# Editing a minibinder against a 3D domain-containing protein

The target is a 3D domain-containing protein from Candidatus Liptonbacteria.

Target sequence: MPRAGRVSVAERYVTITAYSSTPEETDDTPFITASGTHVREGVVAANFLPLGTAVKIPELYGDRLFVVEDRMHERNSDKLDIWMPTKAEAKQFGRQTARIVVIR

Starting binder: SLSLADELILKLAEKIKDAVDNGASYKEVSDLAEELIKVAHENGMDVEIIKEEGSMTVTAKGKNAIITVNIEVDGDKPVKATIKIKMLPQ

The two are predicted to dock like this:
């Protein structure tokens, strides 16, 4: 058979920042995400996607998969925040704008 | 009525449609779509892009309106562009 059914790819064009898990940057449980998981490389925070949603950031990270496991402050309705192991890495990332690919 | 940002996005959407109607290349249409996406984001709109086999749909949602541009392609050739506007309640 040729292609099965319709294939679609959803992308968003968003501001991307980074965070780390320190008392200055998070609440009382700095290593536990809104999903109840432990922070690690590959975790992102976002408010506009369901928890558990996988995304890619092709311009910055190619095919690497990130998973939405955390939330941001409610005022950040259109941003993606990448968890990083250290505050220095998060500051060096800064603030960038890119397409993200939303994987089911 | 439409905001200044909405009008700017509509002008870019109309430029895309005009380019497609005049036989513009995939690259030309893609470059115009990228401009629309960036300008919408810069003006505080939420931008979603849906890519399907044979089409791409860009949706820019502002406070006053949702502007949608659908671009249909045949192979690598853009063949039709459609613009939709939905006014949002204040």
């Amino acid at each position: 058979m040729p292609r099965a059914g319709r294939v679609s790819v959803a992308e968003r064009y968003v501001t991307i920042t980074a965070y780390s898990s320190t008392p200055e940057e998070t609440d009382d449980t700095p290593f536990i995400t809104a999903s109840g998981t432990h922070v690690r490389e590959g975790v992102v925070a976002a408010n506009f996607l369901p928890l558990g949603t996988a995304v890619k950031i092709p311009e910055l990270y190619g095919d690497r998969l990130f998973v939405v496991e955390d939330r941001m402050h409610e005022r950040n309705s259109d941003k993606l925040d990448i968890w990083m192991p250290t505050k220095a890495e998060a500051k060096q990332f800064g603030r960038q704008t890119a397409r993200i690919v939303v994987i089911r | 009525s439409l905001s200044l940002a909405d009008e700017l996005i509509l002008k870019l959407a109309e430029k895309i449609k005009d380019a497609v109607d005049n036989g513009a290349s995939y690259k030309e249409v893609s470059d115009l779509a990228e401009e629309l996406i960036k300008v919408a984001h810069e003006n505080g709109m939420d931008v979603e892009i849906i890519k399907e086999e044979g089409s791409m749909t860009v949706t820019a949602k502002g406070k006053n309106a949702i502007i949608t541009v659908n671009i249909e392609v045949d192979g690598d050739k853009p063949v039709k562009a459609t613009i939709k506007i939905k006014m949002l309640p204040q």

Every structure and binding effect described here is a computational prediction, not a measurement.

## The binder's fourth strand and second helix

Trial 1. What does K77R do in the binder's fourth strand?

Result: Predicted binding is stronger, and this design becomes the incumbent. Neither lysine nor arginine keeps steady contact with the target. Elsewhere, the binder's E34 moves against the target's similarly charged E11, and the binder's H41 loses contact with target V14 and its hydrogen bonds to T15 and the Y13 backbone. These shifts do not explain the gain.

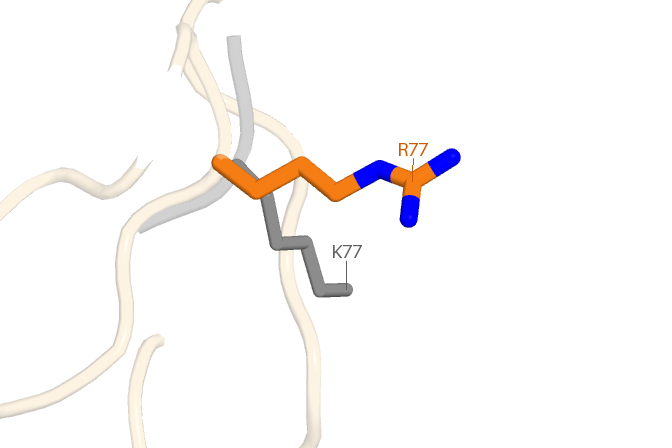
K77R, with the old binder laid onto the new pose, the old side chain gray and the new one orange; target residues are blue in close-ups, but none is near enough here. Throughout, dashed lines are the polar contacts of just the one model drawn; the text follows the consensus of the predictions, so the two can differ.

Trial 2. How does K38E/H41R, in the second helix, compare with the incumbent?

Result: The modelled interface deteriorates sharply. In the incumbent, H41 rests against the target's Y13 and K38 grazes it; the variant cannot be placed reliably. Trading a compact ring for a long, charged chain may spoil the fit, but the charge reversal at 38 could also be responsible.

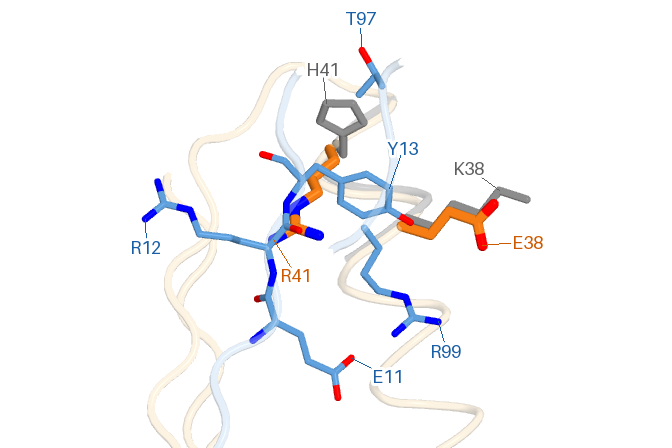
K38E/H41R laid onto the earlier pose, beside target E11, R12, Y13, T97 and R99.

Trial 3. What happens with I37E, on the same helix?

Result: This edit is predicted to diminish binding greatly, leaving no dependable bound arrangement. I37 lies against the ring of the target's Y13. Glutamate probably suits that spot poorly because it replaces a hydrophobic surface with a charge that is costly to shield from water.

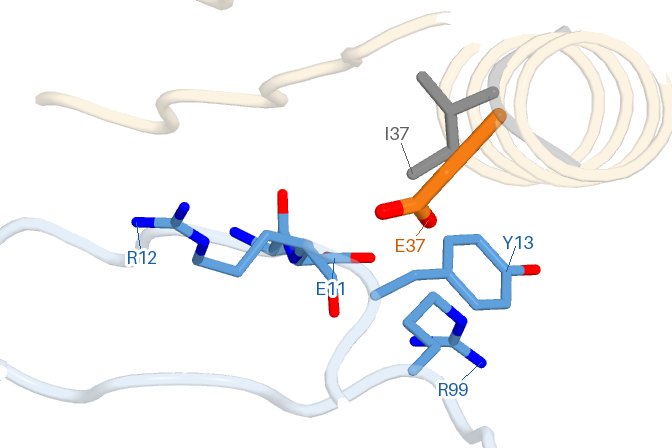
I37E laid onto the earlier pose, near target E11, R12, Y13 and R99.

Trial 4. What about K38V/V47L, which spans the helix and the first strand?

Result: Predicted binding is weaker. L47 meets the target's Y13 as valine did, while position 38 trades a glancing contact with Y13 for one with target R99. The binder's I37 loses Y13, its E34 leaves target E11, and its V29, S30 and K51 pick up the target's M1. The larger leucine may displace I37, though the two edits are not tested separately.

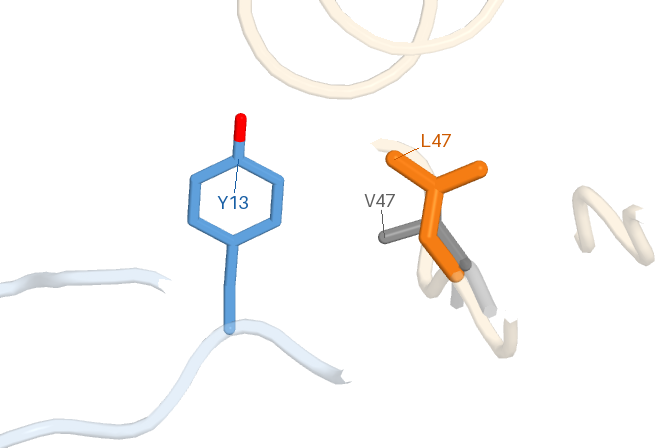
V47L beside the target's Y13.

## Binder position 34, facing the target's E11 and R99

Trial 5. How does the binder fare with E34K/I50V?

Result: The pair is computed to be highly unfavorable, and the binder's placement becomes uncertain. E34 forms a salt bridge with the target's R99, despite lying near the acidic E11; lysine would face R99 with a like charge. Valine also trims the first-strand side chain that covers target A10, so either edit could contribute.

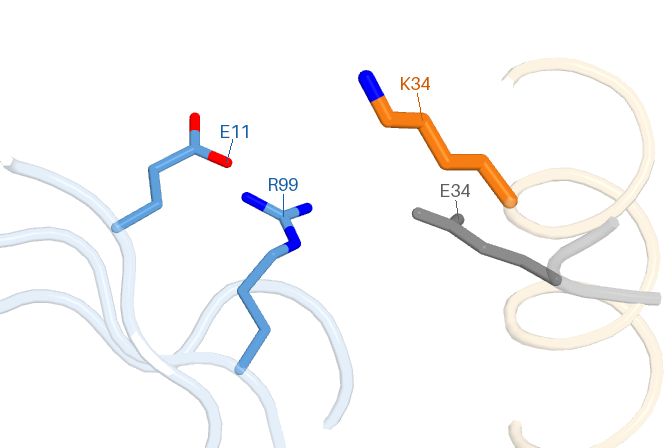
E34K with target E11 and R99.

Trial 6. What follows from E34P/E52I?

Result: Predicted binding is far weaker, with no trustworthy model of the complex. Proline cannot keep the salt bridge to the target's R99 and tends to disrupt helices. At the end of the first strand, isoleucine puts a nonpolar group where E52 meets the target's polar S8. Their effects cannot be separated.

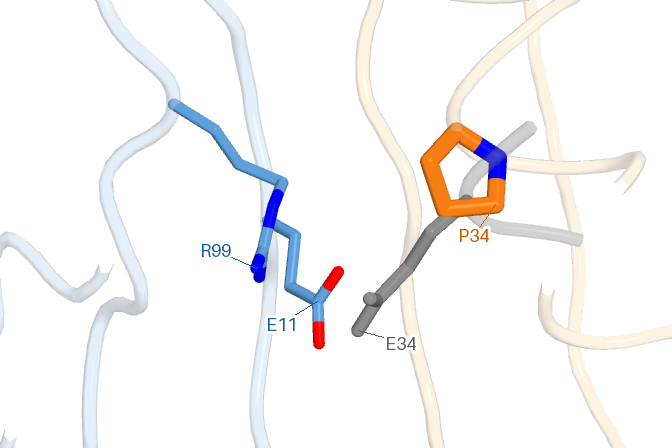
E34P near target E11 and R99.

Trial 7. What is the effect of E34R/K61R?

Result: The modelled interface deteriorates severely, and the binder finds no clear position. K61, in the second strand, has no lasting target contact in the incumbent. That makes position 34 the likelier cause, since another positive side chain replaces the partner of target R99, but this remains an inference.

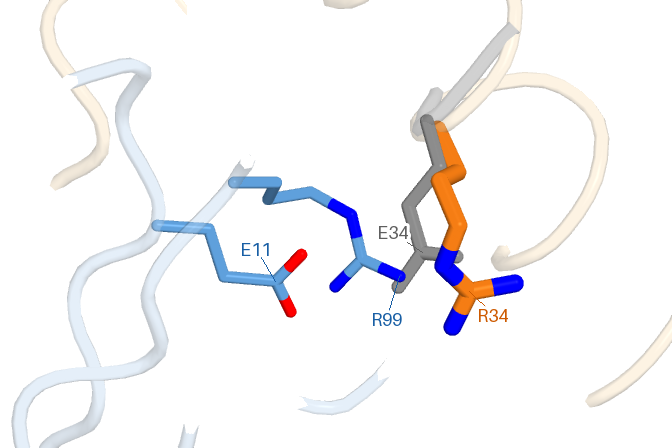
E34R laid onto the earlier pose, next to target E11 and R99.

Trial 8. What does E34S do by itself?

Result: Serine is predicted to diminish binding substantially. Glutamate reaches the target's E11 and R99, whereas serine holds on to neither. Removing the repulsion from E11 is apparently not enough: this position seems to need a side chain that reaches across to the target.

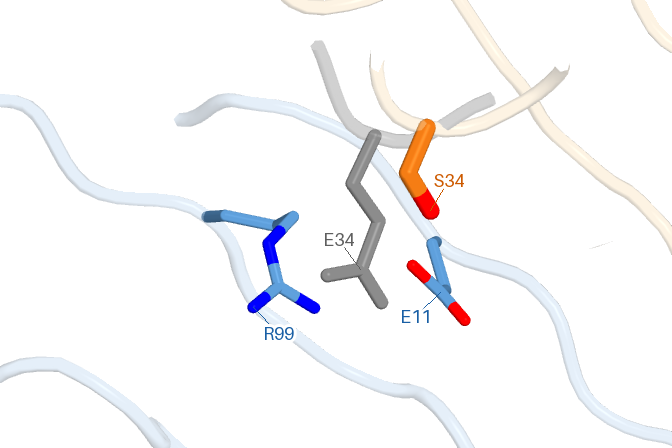
E34S with the target's E11 and R99.

## The first strand and its surroundings

Trial 9. How does E52D/E53H, where the first strand runs into a loop, affect the design?

Result: Predicted binding is much weaker. The incumbent's E52 sits against target S8, and its E53 brushes target V7. The variant, which shortens one acid and removes the other, has no reliable placement. Such light contacts do not readily explain so large a loss.

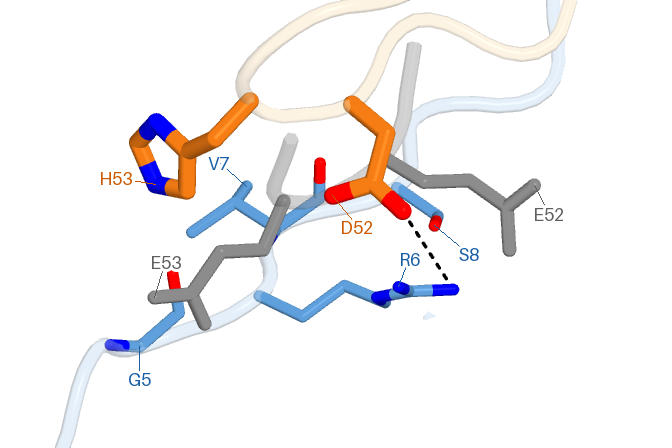
E52D/E53H beside target G5, R6, V7 and S8.

Trial 10. What comes of H41Y in the neighboring helix?

Result: The edit is computed to be very unfavorable, and how the proteins meet becomes unclear. H41 nestles against the target's Y13. Tyrosine is also aromatic, but it is longer and lacks histidine's ring nitrogens, so size or hydrogen-bonding geometry may matter more here than simply having a ring.

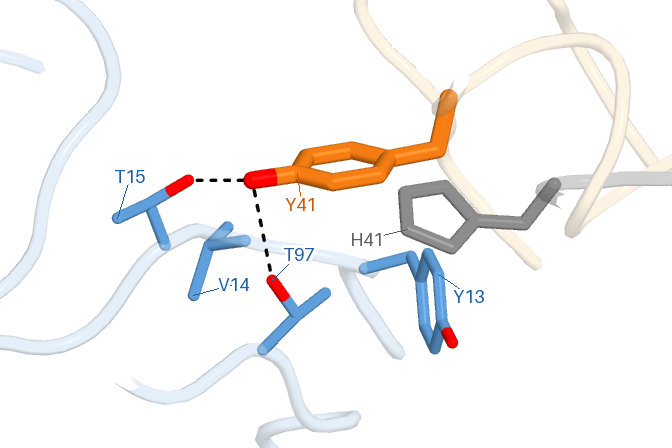
H41Y near target Y13, V14, T15 and T97.

Trial 11. What happens with I49D, in the middle of the first strand?

Result: The modelled interface deteriorates drastically, leaving no credible docking. I49 pairs backbone to backbone with the target's E11, as neighboring strands do in a sheet, and also lies against that residue. Aspartate is a poor strand former and would bring negative charge near E11, both plausible reasons for the loss.

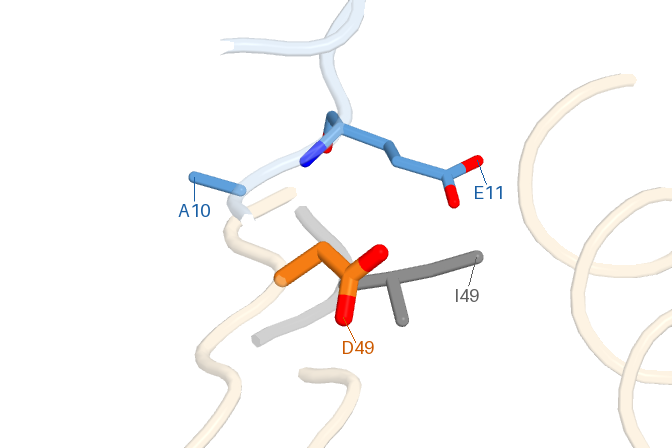
I49D laid onto the earlier pose, alongside target A10 and E11.

Trial 12. How does E34Q/I49M compare?

Result: Predicted binding is weaker. Q34 gives up the salt bridge to target R99 but stays against it and now hydrogen-bonds to target E11. M49 preserves isoleucine's backbone pairing and contact with E11. The binder's I37, H41 and D46 also gain contacts with target E11, T97 and R12, respectively. The lost salt bridge or methionine's flexibility might outweigh these additions, but the contacts give no clear answer.

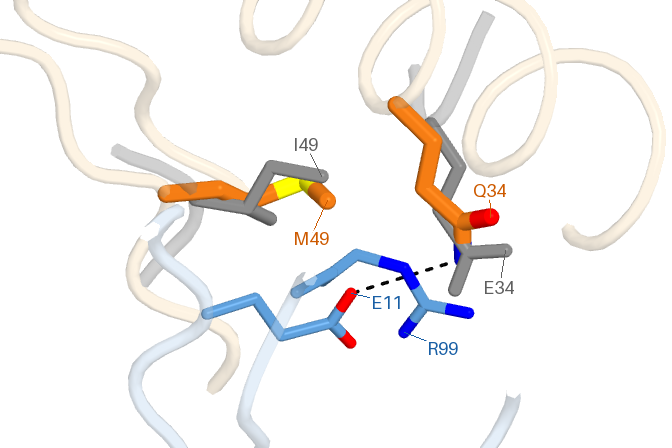
E34Q/I49M with target E11 and R99.

Trial 13. What does E48M/E53D do along the strand and loop?

Result: The pair is predicted to diminish binding markedly. E48 only skims the target's A10 and E11, while M48 settles against its R12. D53 trades a faint contact with target V7 for faint ones with R3, G5 and R6. Elsewhere, the binder's H41 regains target V14 and T15, its D46 forms a salt bridge with R12, and its E34 leaves E11. Little here accounts for the size of the drop.

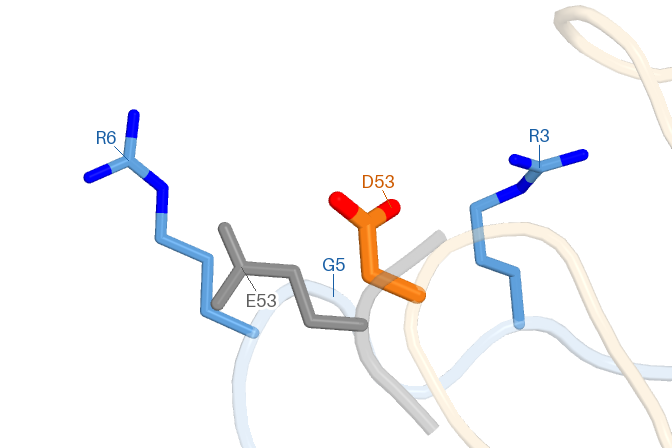
E53D near the target's R3, G5 and R6.

## Along the target's strand from V9 to V14

Trial 14. What is the effect of E34H/V47Q?

Result: The modelled interface improves, and this variant, which retains R77, becomes the incumbent. H34 loses the salt bridge but still lies against target R99, and it replaces the repulsion from target E11 with a hydrogen bond. Q47 keeps valine's contact with target Y13, adds R12, and hydrogen-bonds to the Y13 backbone.

Nearby, the binder's I37 gains target R12, and its H41 recovers V14 and the bond to the Y13 backbone, while its I49 loses side-chain contact with E11. Better-matched polar groups may explain the gain, but neither edit can take the credit alone. Q34 makes similar contacts in trial 12 without an overall benefit.

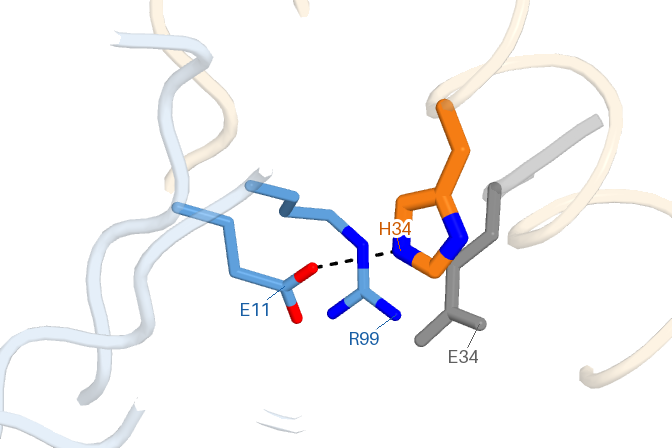
E34H beside target E11 and R99.

Trial 15. How does H41V/E48Y fare against the new incumbent?

Result: Predicted binding is far weaker, and the complex cannot be modelled with confidence. Valine's side chain cannot reproduce the hydrogen bond from H41 to the target's Y13 backbone and has less reach toward V14. E48 now lies against target A10 and forms a salt bridge with target R104, a charge pairing that tyrosine cannot supply. Either loss could matter.

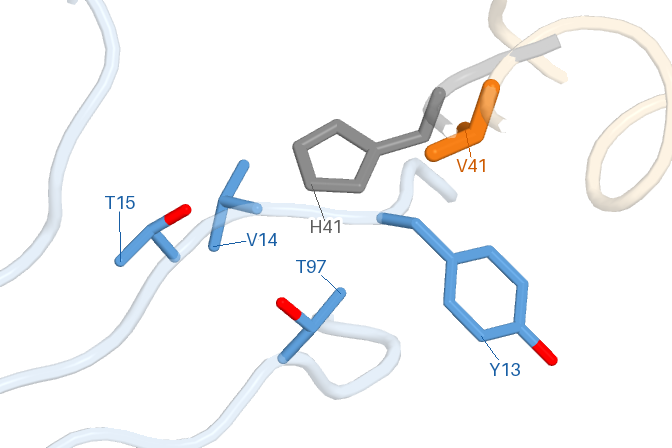
H41V near target Y13, V14, T15 and T97.

Trial 16. What about K51H in the first strand?

Result: Predicted binding is essentially unchanged, so the incumbent keeps K51. Both residues pair with the backbone of target V9 and touch target E11. Histidine exchanges the salt bridge to E11 for a hydrogen bond and adds contact with V9, while the binder's H34 settles against E11. The gains and losses seem to balance.

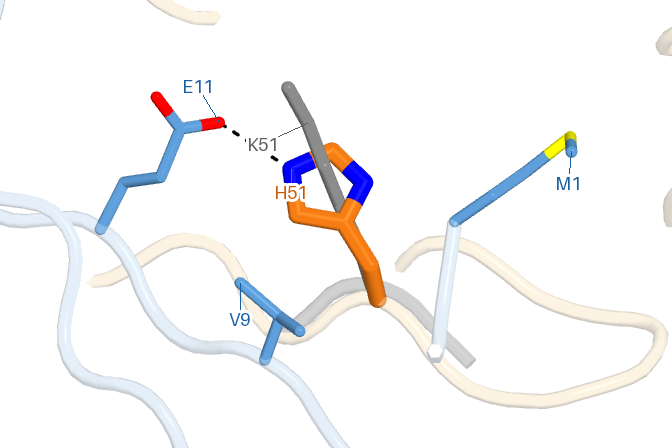
K51H with target M1, V9 and E11.

Trial 17. What does E48K do on its own?

Result: The charge reversal is computed to be unfavorable. Glutamate's salt bridge to target R104 and its contact with A10 give way to only glancing contacts with target E11 and R12. With R12 and R104 nearby, this patch probably suits an acid better than a base.

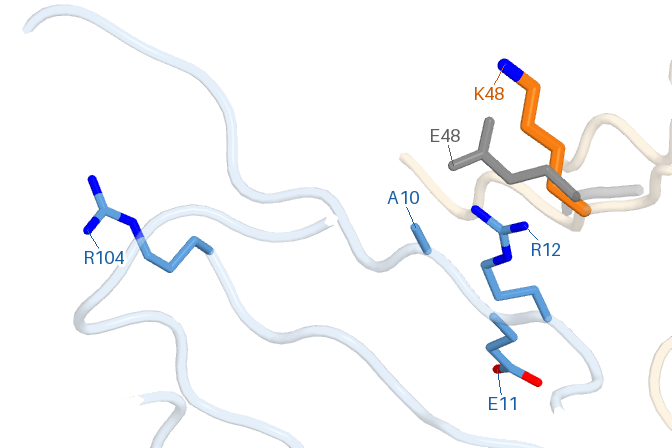
E48K among target A10, E11, R12 and R104.

Trial 18. How does the design respond to H34N/E48L?

Result: The modelled interface deteriorates. The shorter N34 still touches target R99 but lacks histidine's hydrogen bond to target E11. L48 gives up the salt bridge to target R104 and only grazes A10, E11 and R12. Each edit removes a polar interaction, so both may share the cost.

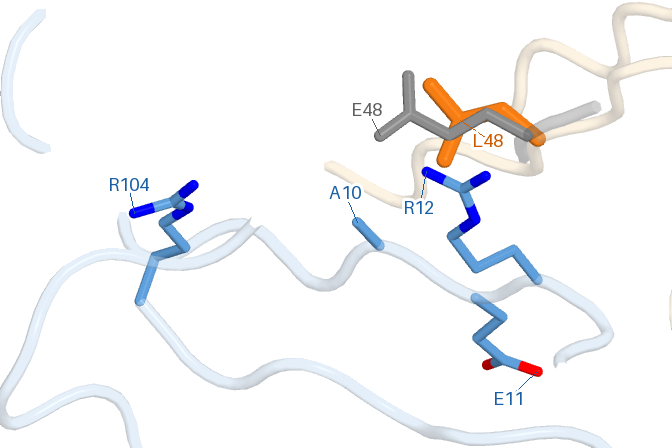
E48L among target A10, E11, R12 and R104.

## What this target wants from a binder

The best design overall is the incumbent from trial 14, carrying E34H/V47Q/K77R. Its interface is modelled with confidence, and its predicted binding is far stronger than that of the starting binder.

Final binder: SLSLADELILKLAEKIKDAVDNGASYKEVSDLAHELIKVAHENGMDQEIIKEEGSMTVTAKGKNAIITVNIEVDGDRPVKATIKIKMLPQ

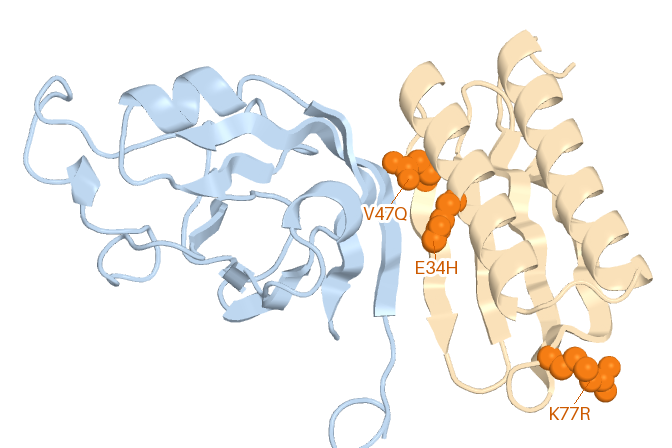
The final complex, with the target pale blue, the binder pale orange, and the side chains that differ from the start as orange spheres.

The predictions favor a binder strand that pairs with the target's backbone at V9 and E11, through binder positions 51 and 49. On that strand, they favor isoleucine at 49 over aspartate, an acid at 48 to meet target R104, and lysine or histidine at 51 to engage target E11. The best design also keeps I50 over target A10 and D46 in a salt bridge with target R12.

Around the target's Y13, the predictions favor hydrophobic I37 and the compact, hydrogen-bonding H41. They also favor histidine at 34, reaching target E11 and R99, together with glutamine at 47, bonding to the Y13 backbone; that benefit is seen only for the pair. R77 helps in the models without any steady target contact.

The edits to avoid, by these predictions, are an acid at 37 or 49, serine at 34, tyrosine at 41 and lysine at 48. Lysine, arginine or proline at 34, other replacements of H41, and changes at 52 and 53 also look risky, although each is tried only alongside another edit.